Student: The target is an anti-sigma factor from an Acidimicrobiales bacterium, possibly a single domain of it: MSDTVELTLPIRADLVVLARFAAATIASRADFDVEEIEDLRLAVDELCISVADGSADGRLELRFQREEDEVRVECSFVAAPGAERQDGWATDPQSELSNRIVDALVDEHGQDHDGGRQRAWLRKRRAQRPL

The starting binder is a nanobody, numbered sequentially along its chain: QVQLVESGGGLVQAGGSLRLSCAASRRNFRILAMAWFRQAPGKEREFVAKIKARGGTTTYGDSVKGRFTISRDKGKNTVYLQMDSLKPEDTAVYYCAALVVREIGGYYEFYEYWGQGTQVTVSS

In silico complex, binder last:
């Protein structure tokens, strides 16, 4: 399948930057302009932060998908063996701020559980451009 | 830091109109969204309207849908609230708010800033 990228990353700042490059590449193929690419990168960073919720022990699984002028990103947290997160999304102020940030940057986003794992997702469409 | 300055408040008769404006000053910050909230005496602050900086998507509180219109001046970081068909229950202090981001050394910092508010009074 063209324009699907899957990444599995440890929760480390120097390696999470790879998600930014994947986002930029996929967005470029959807013909996003520079500012739209920047917004998607920012949204992906925040999406990963919200899913990890301060955990340092585990991995992020990301899926980037382009369909014409739309990009979808899914991020799941995989806890280290023997460690489990509390039920559901936290309601603390940082999680609420992260949701407002993503909401400002993308067209749709959400949170759920996929196979018992915490998951967040977003969808961004390229803006219409005048000629 | 970002400073938000509201203007356009005042006294108006029921059924009338007002236009609020909020100018944002910025240095090294990018505005992601701007919004209006209001607070009547003895009540909790209520969401009124929001506009995203990119794409211009708007969202309205249920009590103002169809009567209020939020818009943004693309080049000036100024947001407007056109308030039509005003009712006495619209009487409140109206606050402008902005969600902003700054990147420093590969890290992003997010801030929410609020204006001082402008009074709107709708007489019956």
């Amino acid at each position: 399948m063209s324009d699907t990228v899957e990444l599995t990353l440890p929760i480390r700042a120097d390696l999470v930057v790879l998600a930014r490059f994947a986002a930029a590449t996929i967005a470029s193929r959807a013909d996003f302009d520079v500012e739209e690419i920047e917004d998607l990168r920012l949204a992906v960073d925040e999406l990963c932060i919200s899913v990890a919720d301060g955990s340092a022990d585990g991995r992020l699984e990301l899926r980037f998908q382009r369909e014409e002028d739309e990009v979808r990103v899914e991020c799941s947290f995989v806890a280290a063996p023997g460690a489990e997160r509390q039920d559901g999304w936290a309601t603390d102020p940082q999680s609420e701020l992260s949701n407002r940030i993503v909401d400002a940057l993308v067209d749709e986003h959400g949170q759920d559980h996929d196979g018992g794992r915490q998951r967040a997702w977003l969808r961004k469409r390229r803006a219409q451009r005048p000629l | 830091q970002v400073q938000l300055v509201e203007s356009g408040g005042g006294l108006v008769q029921a059924g009338g109109s007002l236009r609020l404006s909020c100018a944002a000053s910025r240095r090294n910050f990018r505005i992601l969204a701007m919004a209006w909230f209001r607070q009547a005496p003895g009540k909790e602050r209520e969401f009124v309207a929001k506009i995203k900086a990119r794409g211009g998507t708007t969202t309205y509180g249920d009590s103002v849908k169809g009567r209020f219109t939020i818009s943004r001046d693309k080049g000036k970081n100024t947001v407007y609230l056109q308030m039509d068909s005003l009712k006495p229950e619209d009487t409140a202090v109206y606050y402008c708010a902005a969600l902003v981001v700054r990147e420093i050394g590969g890290y992003y910092e997010f801030y929410e800033y609020w204006g001082q508010g402008t009074q709107v009074t709708v007489s019956s």

What is the site like?

Tutor: It is mostly helical. The target offers acidic residues, including Glu35, Asp39 and Asp103, a basic Arg100, and hydrophobic Leu42, Ile101 and Leu105. All the structures and binding effects here come from a prediction model, not from laboratory measurement.

Student: If we swap in K52T, does the predicted hold on the target change?

Tutor: Yes, it weakens sharply, and the model cannot place the binder with confidence. Lys52 in the binder's CDR2 hydrogen-bonds to the backbone of target Asp103 and Val106 and lies against Asp103 and Ala104. Threonine is probably too short to reach those backbone atoms.

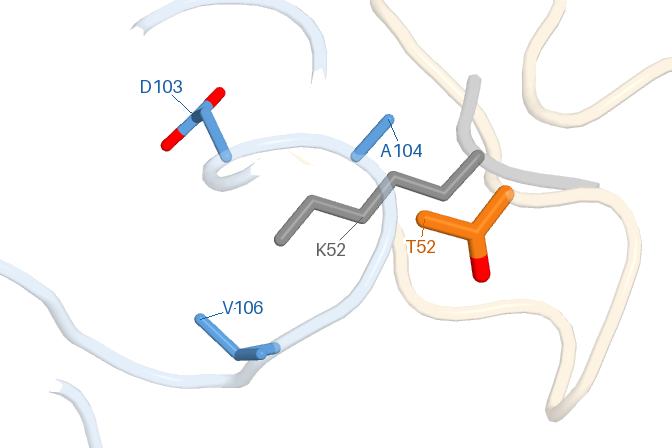
K52T beside target Asp103, Ala104 and Val106, with the old side chain gray, the new one orange and the target's residues blue. Only one of the repeated predictions is pictured each time, with dashes for its possible hydrogen bonds; a bond that most other predictions lack is treated as absent in the text.

Student: Does Y108A weaken the modelled interaction?

Tutor: No, it is predicted to tighten, and this mutant becomes the current lead. Tyr108 in CDR3 rests on target Leu42, which alanine only grazes. Meanwhile, binder Arg30 gains a salt bridge with target Glu35, and binder Arg54 loses one with Asp39. Removing the ring may let the binder settle differently.

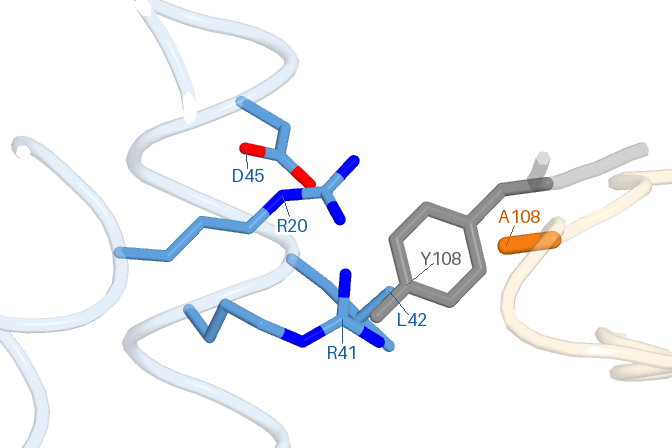
Y108A with target Arg20, Arg41, Leu42 and Asp45.

Student: Is L32I+A108S predicted to improve on the current lead?

Tutor: No, it is a step backward. In CDR1, Ile32 keeps leucine's contact with target Leu105 and adds Ala104, while Ser108, like alanine, hardly meets Leu42. Binder Val101 gains contact with that leucine, but binder Arg30 loses its bridge to Glu35. That loss may matter, though neither mutation can be singled out.

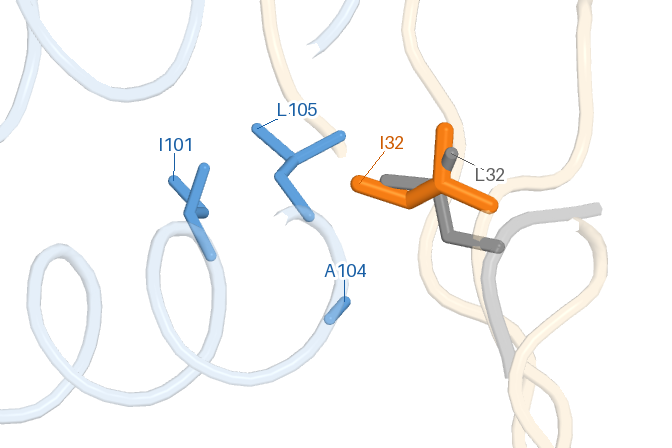
L32I with target Ile101, Ala104 and Leu105.

Student: True or false: E103D+E112T strengthens predicted binding.

Tutor: False; predicted binding gets much weaker, with no reliable pose. Both positions are in CDR3. Binder Glu103 sits near the like charge of target Glu38, and aspartate keeps that charge. Binder Glu112 touches target Leu97 and pairs with Arg100. Threonine cannot form that salt bridge, a plausible cause, although the mutations come together.

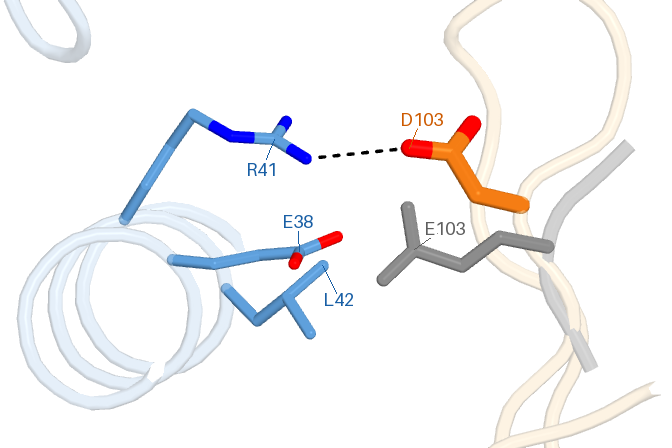
E103D with target Glu38, Arg41 and Leu42.

Student: Good or bad for predicted binding: R30S+L32Y?

Tutor: Very bad; the model finds no convincing arrangement. Serine removes the charge that binder Arg30 offers target Glu35 and Asp39, and tyrosine puts a large ring where binder Leu32 meets target Leu105. Either could be responsible.

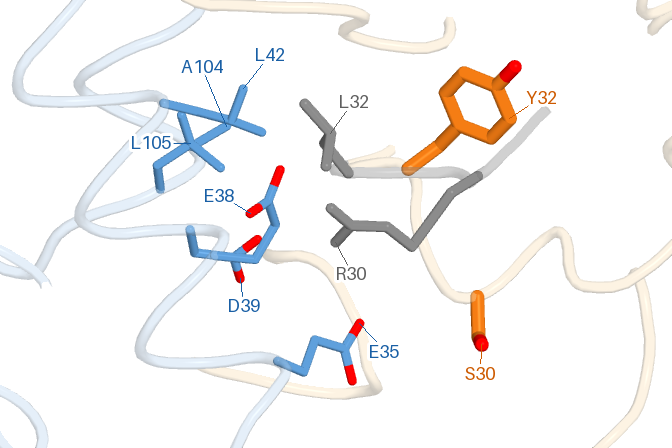
R30S+L32Y laid onto the earlier design's pose, with target Glu35, Asp39, Ala104 and Leu105.

Student: With F110Y swapped in, is the binder expected to hold on any differently?

Tutor: Not really, so the current lead stays. Phe110 in CDR3 lies against target Leu42 and Ile101, and tyrosine keeps only Ile101. The position seems to tolerate a hydroxyl on its ring.

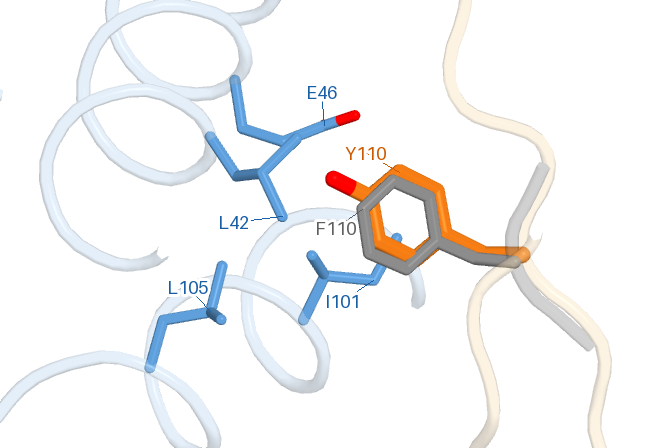
F110Y with target Leu42, Glu46, Ile101 and Leu105.

Student: Does A108L weaken the computed interaction?

Tutor: Yes, severely, and the predicted pose becomes uncertain. Binder Ala108 only brushes target Leu42, so a larger hydrophobic group might seem a natural partner. Yet size alone cannot explain the result, because the starting tyrosine is accommodated. Leucine's branched shape may fit poorly here.

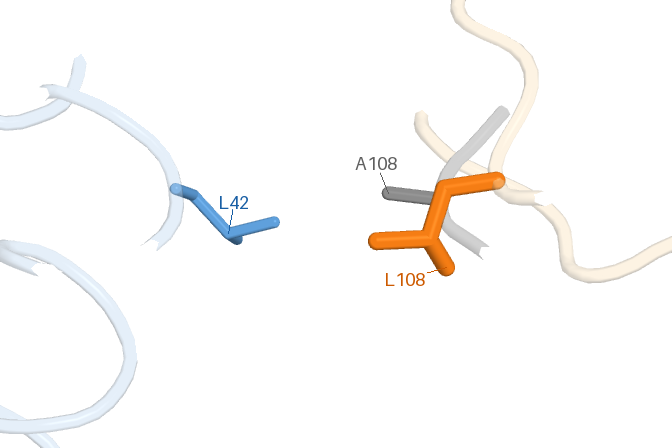
A108L with target Leu42.

Student: Does the model rate L32Y+F110L above the current lead?

Tutor: No, far below, without a trustworthy pose. The mutations disturb binder Leu32 on target Leu105 and binder Phe110 on Leu42 and Ile101. Both mutants carrying Tyr32 fare badly, which casts suspicion on it, but losing the ring at 110 could also be costly.

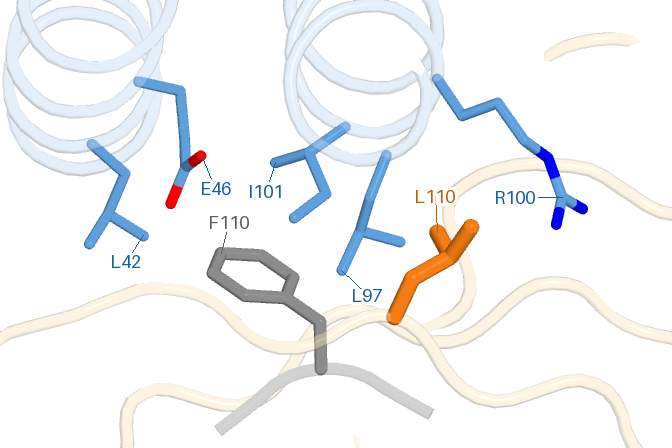
F110L with target Leu42, Glu46, Leu97, Arg100 and Ile101.

Student: True or false: L99Y strengthens binding in the model.

Tutor: False; predicted binding is far weaker. Leu99 in CDR3 sits on target Ile101, whereas tyrosine leans on Arg100 instead. Binder Leu32 picks up Ile101, and the salt bridges shift: binder Arg30 loses target Glu35, and binder Arg54 trades Asp33 and Glu36 for Asp39. This suggests that tyrosine nudges the whole interface out of position.

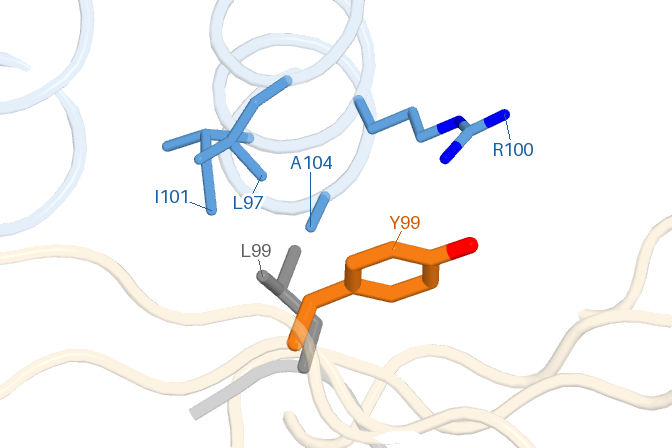
L99Y with target Leu97, Arg100, Ile101 and Ala104.

Student: Good or bad for modelled binding: G106S?

Tutor: Neither, and it is not kept. Gly106 in CDR3 scarcely touches target Arg20, while the serine mutant makes a backbone hydrogen bond to it. Such a bond may gain little if it merely replaces one to water.

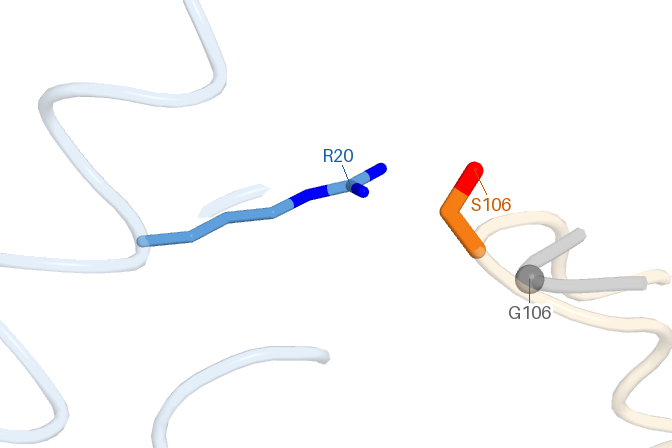
G106S with target Arg20.

Student: If we swap in R30K, does the predicted grip change?

Tutor: Yes, it loosens. Arg30 in CDR1 bridges to both target Glu35 and Asp39, but lysine keeps only Asp39, which binder Arg54 now also engages. Arginine's broad guanidinium group may suit this acidic patch better than lysine's compact tip.

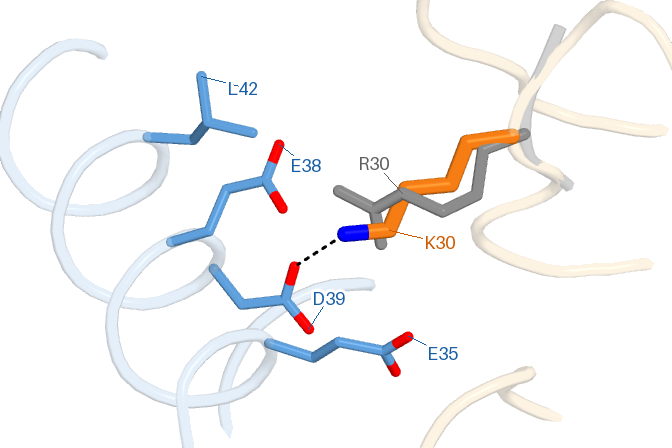
R30K with target Glu35, Glu38, Asp39 and Leu42.

Student: Does L99F+F110Y weaken the predicted interaction?

Tutor: No, it is essentially unaffected, and the current lead stands. Binder Phe99 keeps target Ile101 and adds Arg100 and Ala104, while binder Tyr110 again keeps Ile101 without Leu42. Target Ala104 also gains binder Leu32 and loses Lys52. Since a ring fits at 99 here, the trouble with L99Y may be its hydroxyl.

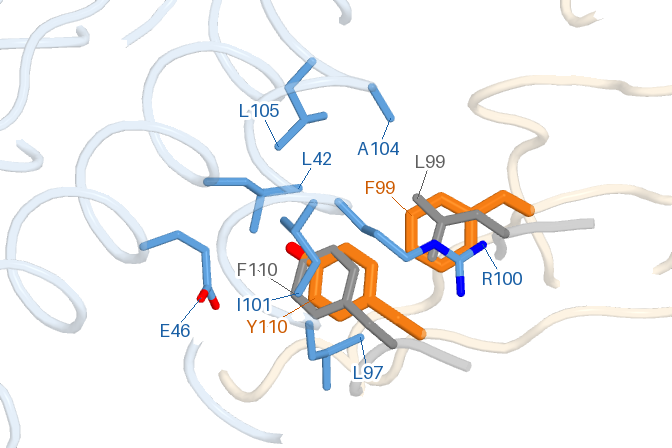
L99F+F110Y with target Leu42, Arg100, Ile101 and Ala104.

Student: Is R54T+F110Y a predicted improvement on the current lead?

Tutor: Yes, and both mutations are carried forward. Arg54 in CDR2 forms salt bridges with target Asp33, Glu35 and Glu36. Threonine gives those up, but stays against Glu36 and hydrogen-bonds to Asp39. Binder Tyr110 touches target Glu46 and Ile101, and binder Val101 takes over Leu42. F110Y alone changes little, which points to Thr54 or the combination. A short polar group may seat more snugly than a long, flexible one.

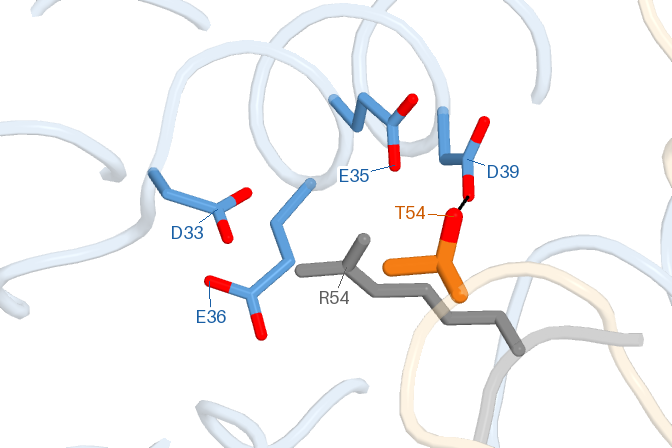
R54T with target Asp33, Glu35, Glu36 and Asp39.

Student: True or false: on this new background, R30K strengthens predicted binding.

Tutor: False; it is again predicted to weaken. This time either side chain bridges only to target Asp39, so losing Glu35 cannot be the whole explanation. Binder Val101 comes away from target Leu42, hinting that arginine helps set the binder's position.

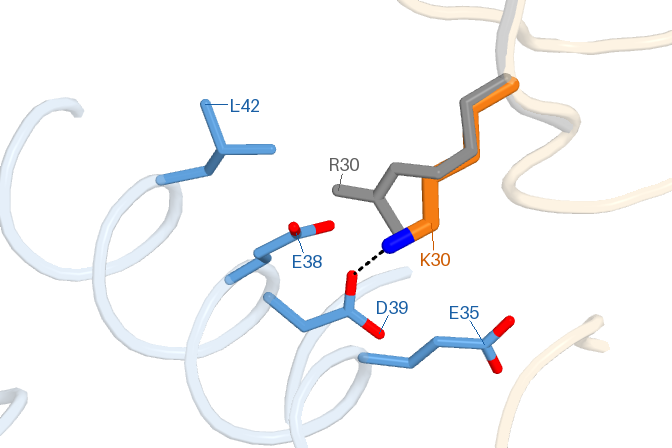
R30K with target Glu35, Glu38, Asp39 and Leu42.

Student: Good or bad for computed binding: A53W?

Tutor: Good, and this mutant becomes the current lead. Neither alanine nor tryptophan at this CDR2 position makes lasting contact with the target, so the contacts do not explain the gain. An effect on the loop carrying Lys52 and Thr54 is only a guess.

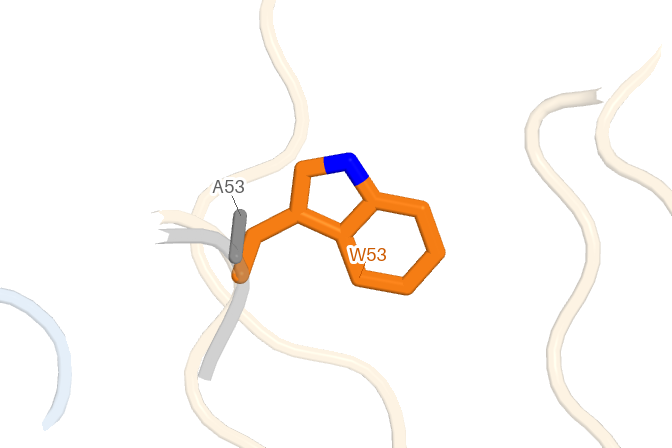
A53W, with no target residue close enough to be drawn.

Student: Swap in K50H: does the modelled hold differ?

Tutor: Not really, so lysine stays. Lys50 in CDR2 forms a salt bridge with target Asp103, while the shorter, mostly neutral histidine has no steady partner. That bridge appears to contribute little.

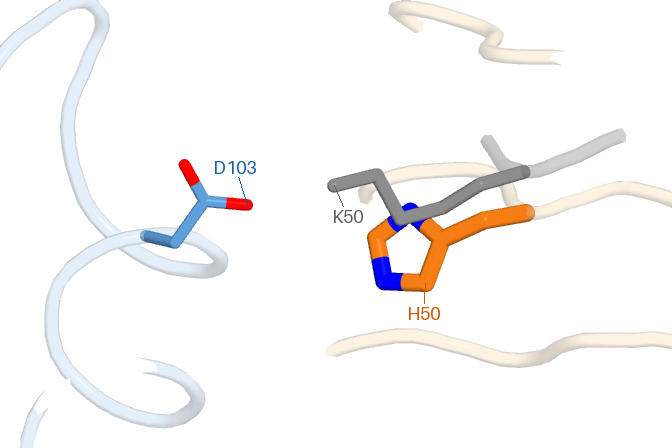
K50H with target Asp103.

Student: Does Y110I weaken the predicted interaction?

Tutor: Yes, greatly. Binder Tyr110 lies against target Glu46 and Ile101, and isoleucine retains only Ile101. Phenylalanine also serves here on an earlier background, so the likely loss is the broad, flat ring more than the hydroxyl.

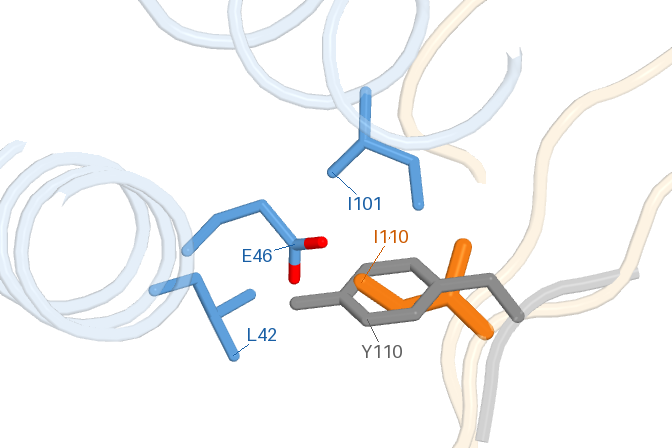
Y110I with target Leu42, Glu46 and Ile101.

Student: Which design is best overall?

Tutor: The one with A53W+R54T+Y108A+F110Y, predicted to bind far better than the start and with a confidently modelled interface: QVQLVESGGGLVQAGGSLRLSCAASRRNFRILAMAWFRQAPGKEREFVAKIKWTGGTTTYGDSVKGRFTISRDKGKNTVYLQMDSLKPEDTAVYYCAALVVREIGGYAEYYEYWGQGTQVTVSS

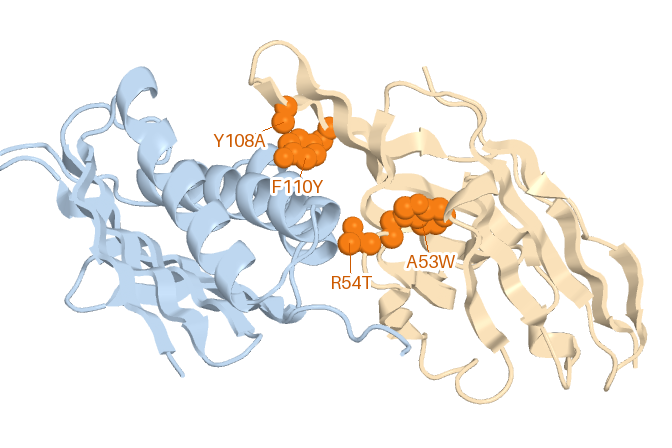
The whole final complex, with the target pale blue, the binder pale orange and the side chains that differ from the start as orange spheres.

Student: So what does this target want from a binder?

Tutor: The predictions favor a long lysine at binder position 52, reaching the backbone of target Asp103 and Val106, and an aromatic ring at 110, over target Ile101. Facing the acidic patch, they favor arginine at 30 and, alongside Tyr110, threonine at 54, both engaging target Asp39. Alanine is preferred at 108, and tryptophan at 53 for reasons that remain unclear.

The best design also sets binder Leu32 on target Leu105 and binder Val101 on Leu42. Its Glu112, Glu103 and framework Lys74 pair with target Arg100, Arg41 and Glu35, respectively, though none of these contacts is tested alone. Binder positions 50 and 106 appear more forgiving.

The predictions argue against Thr52, Lys30, Tyr99, Leu108 and Ile110 in the binder and, less certainly, against Tyr32 or giving up Glu112. Fit seems to matter more to this target than extra salt bridges.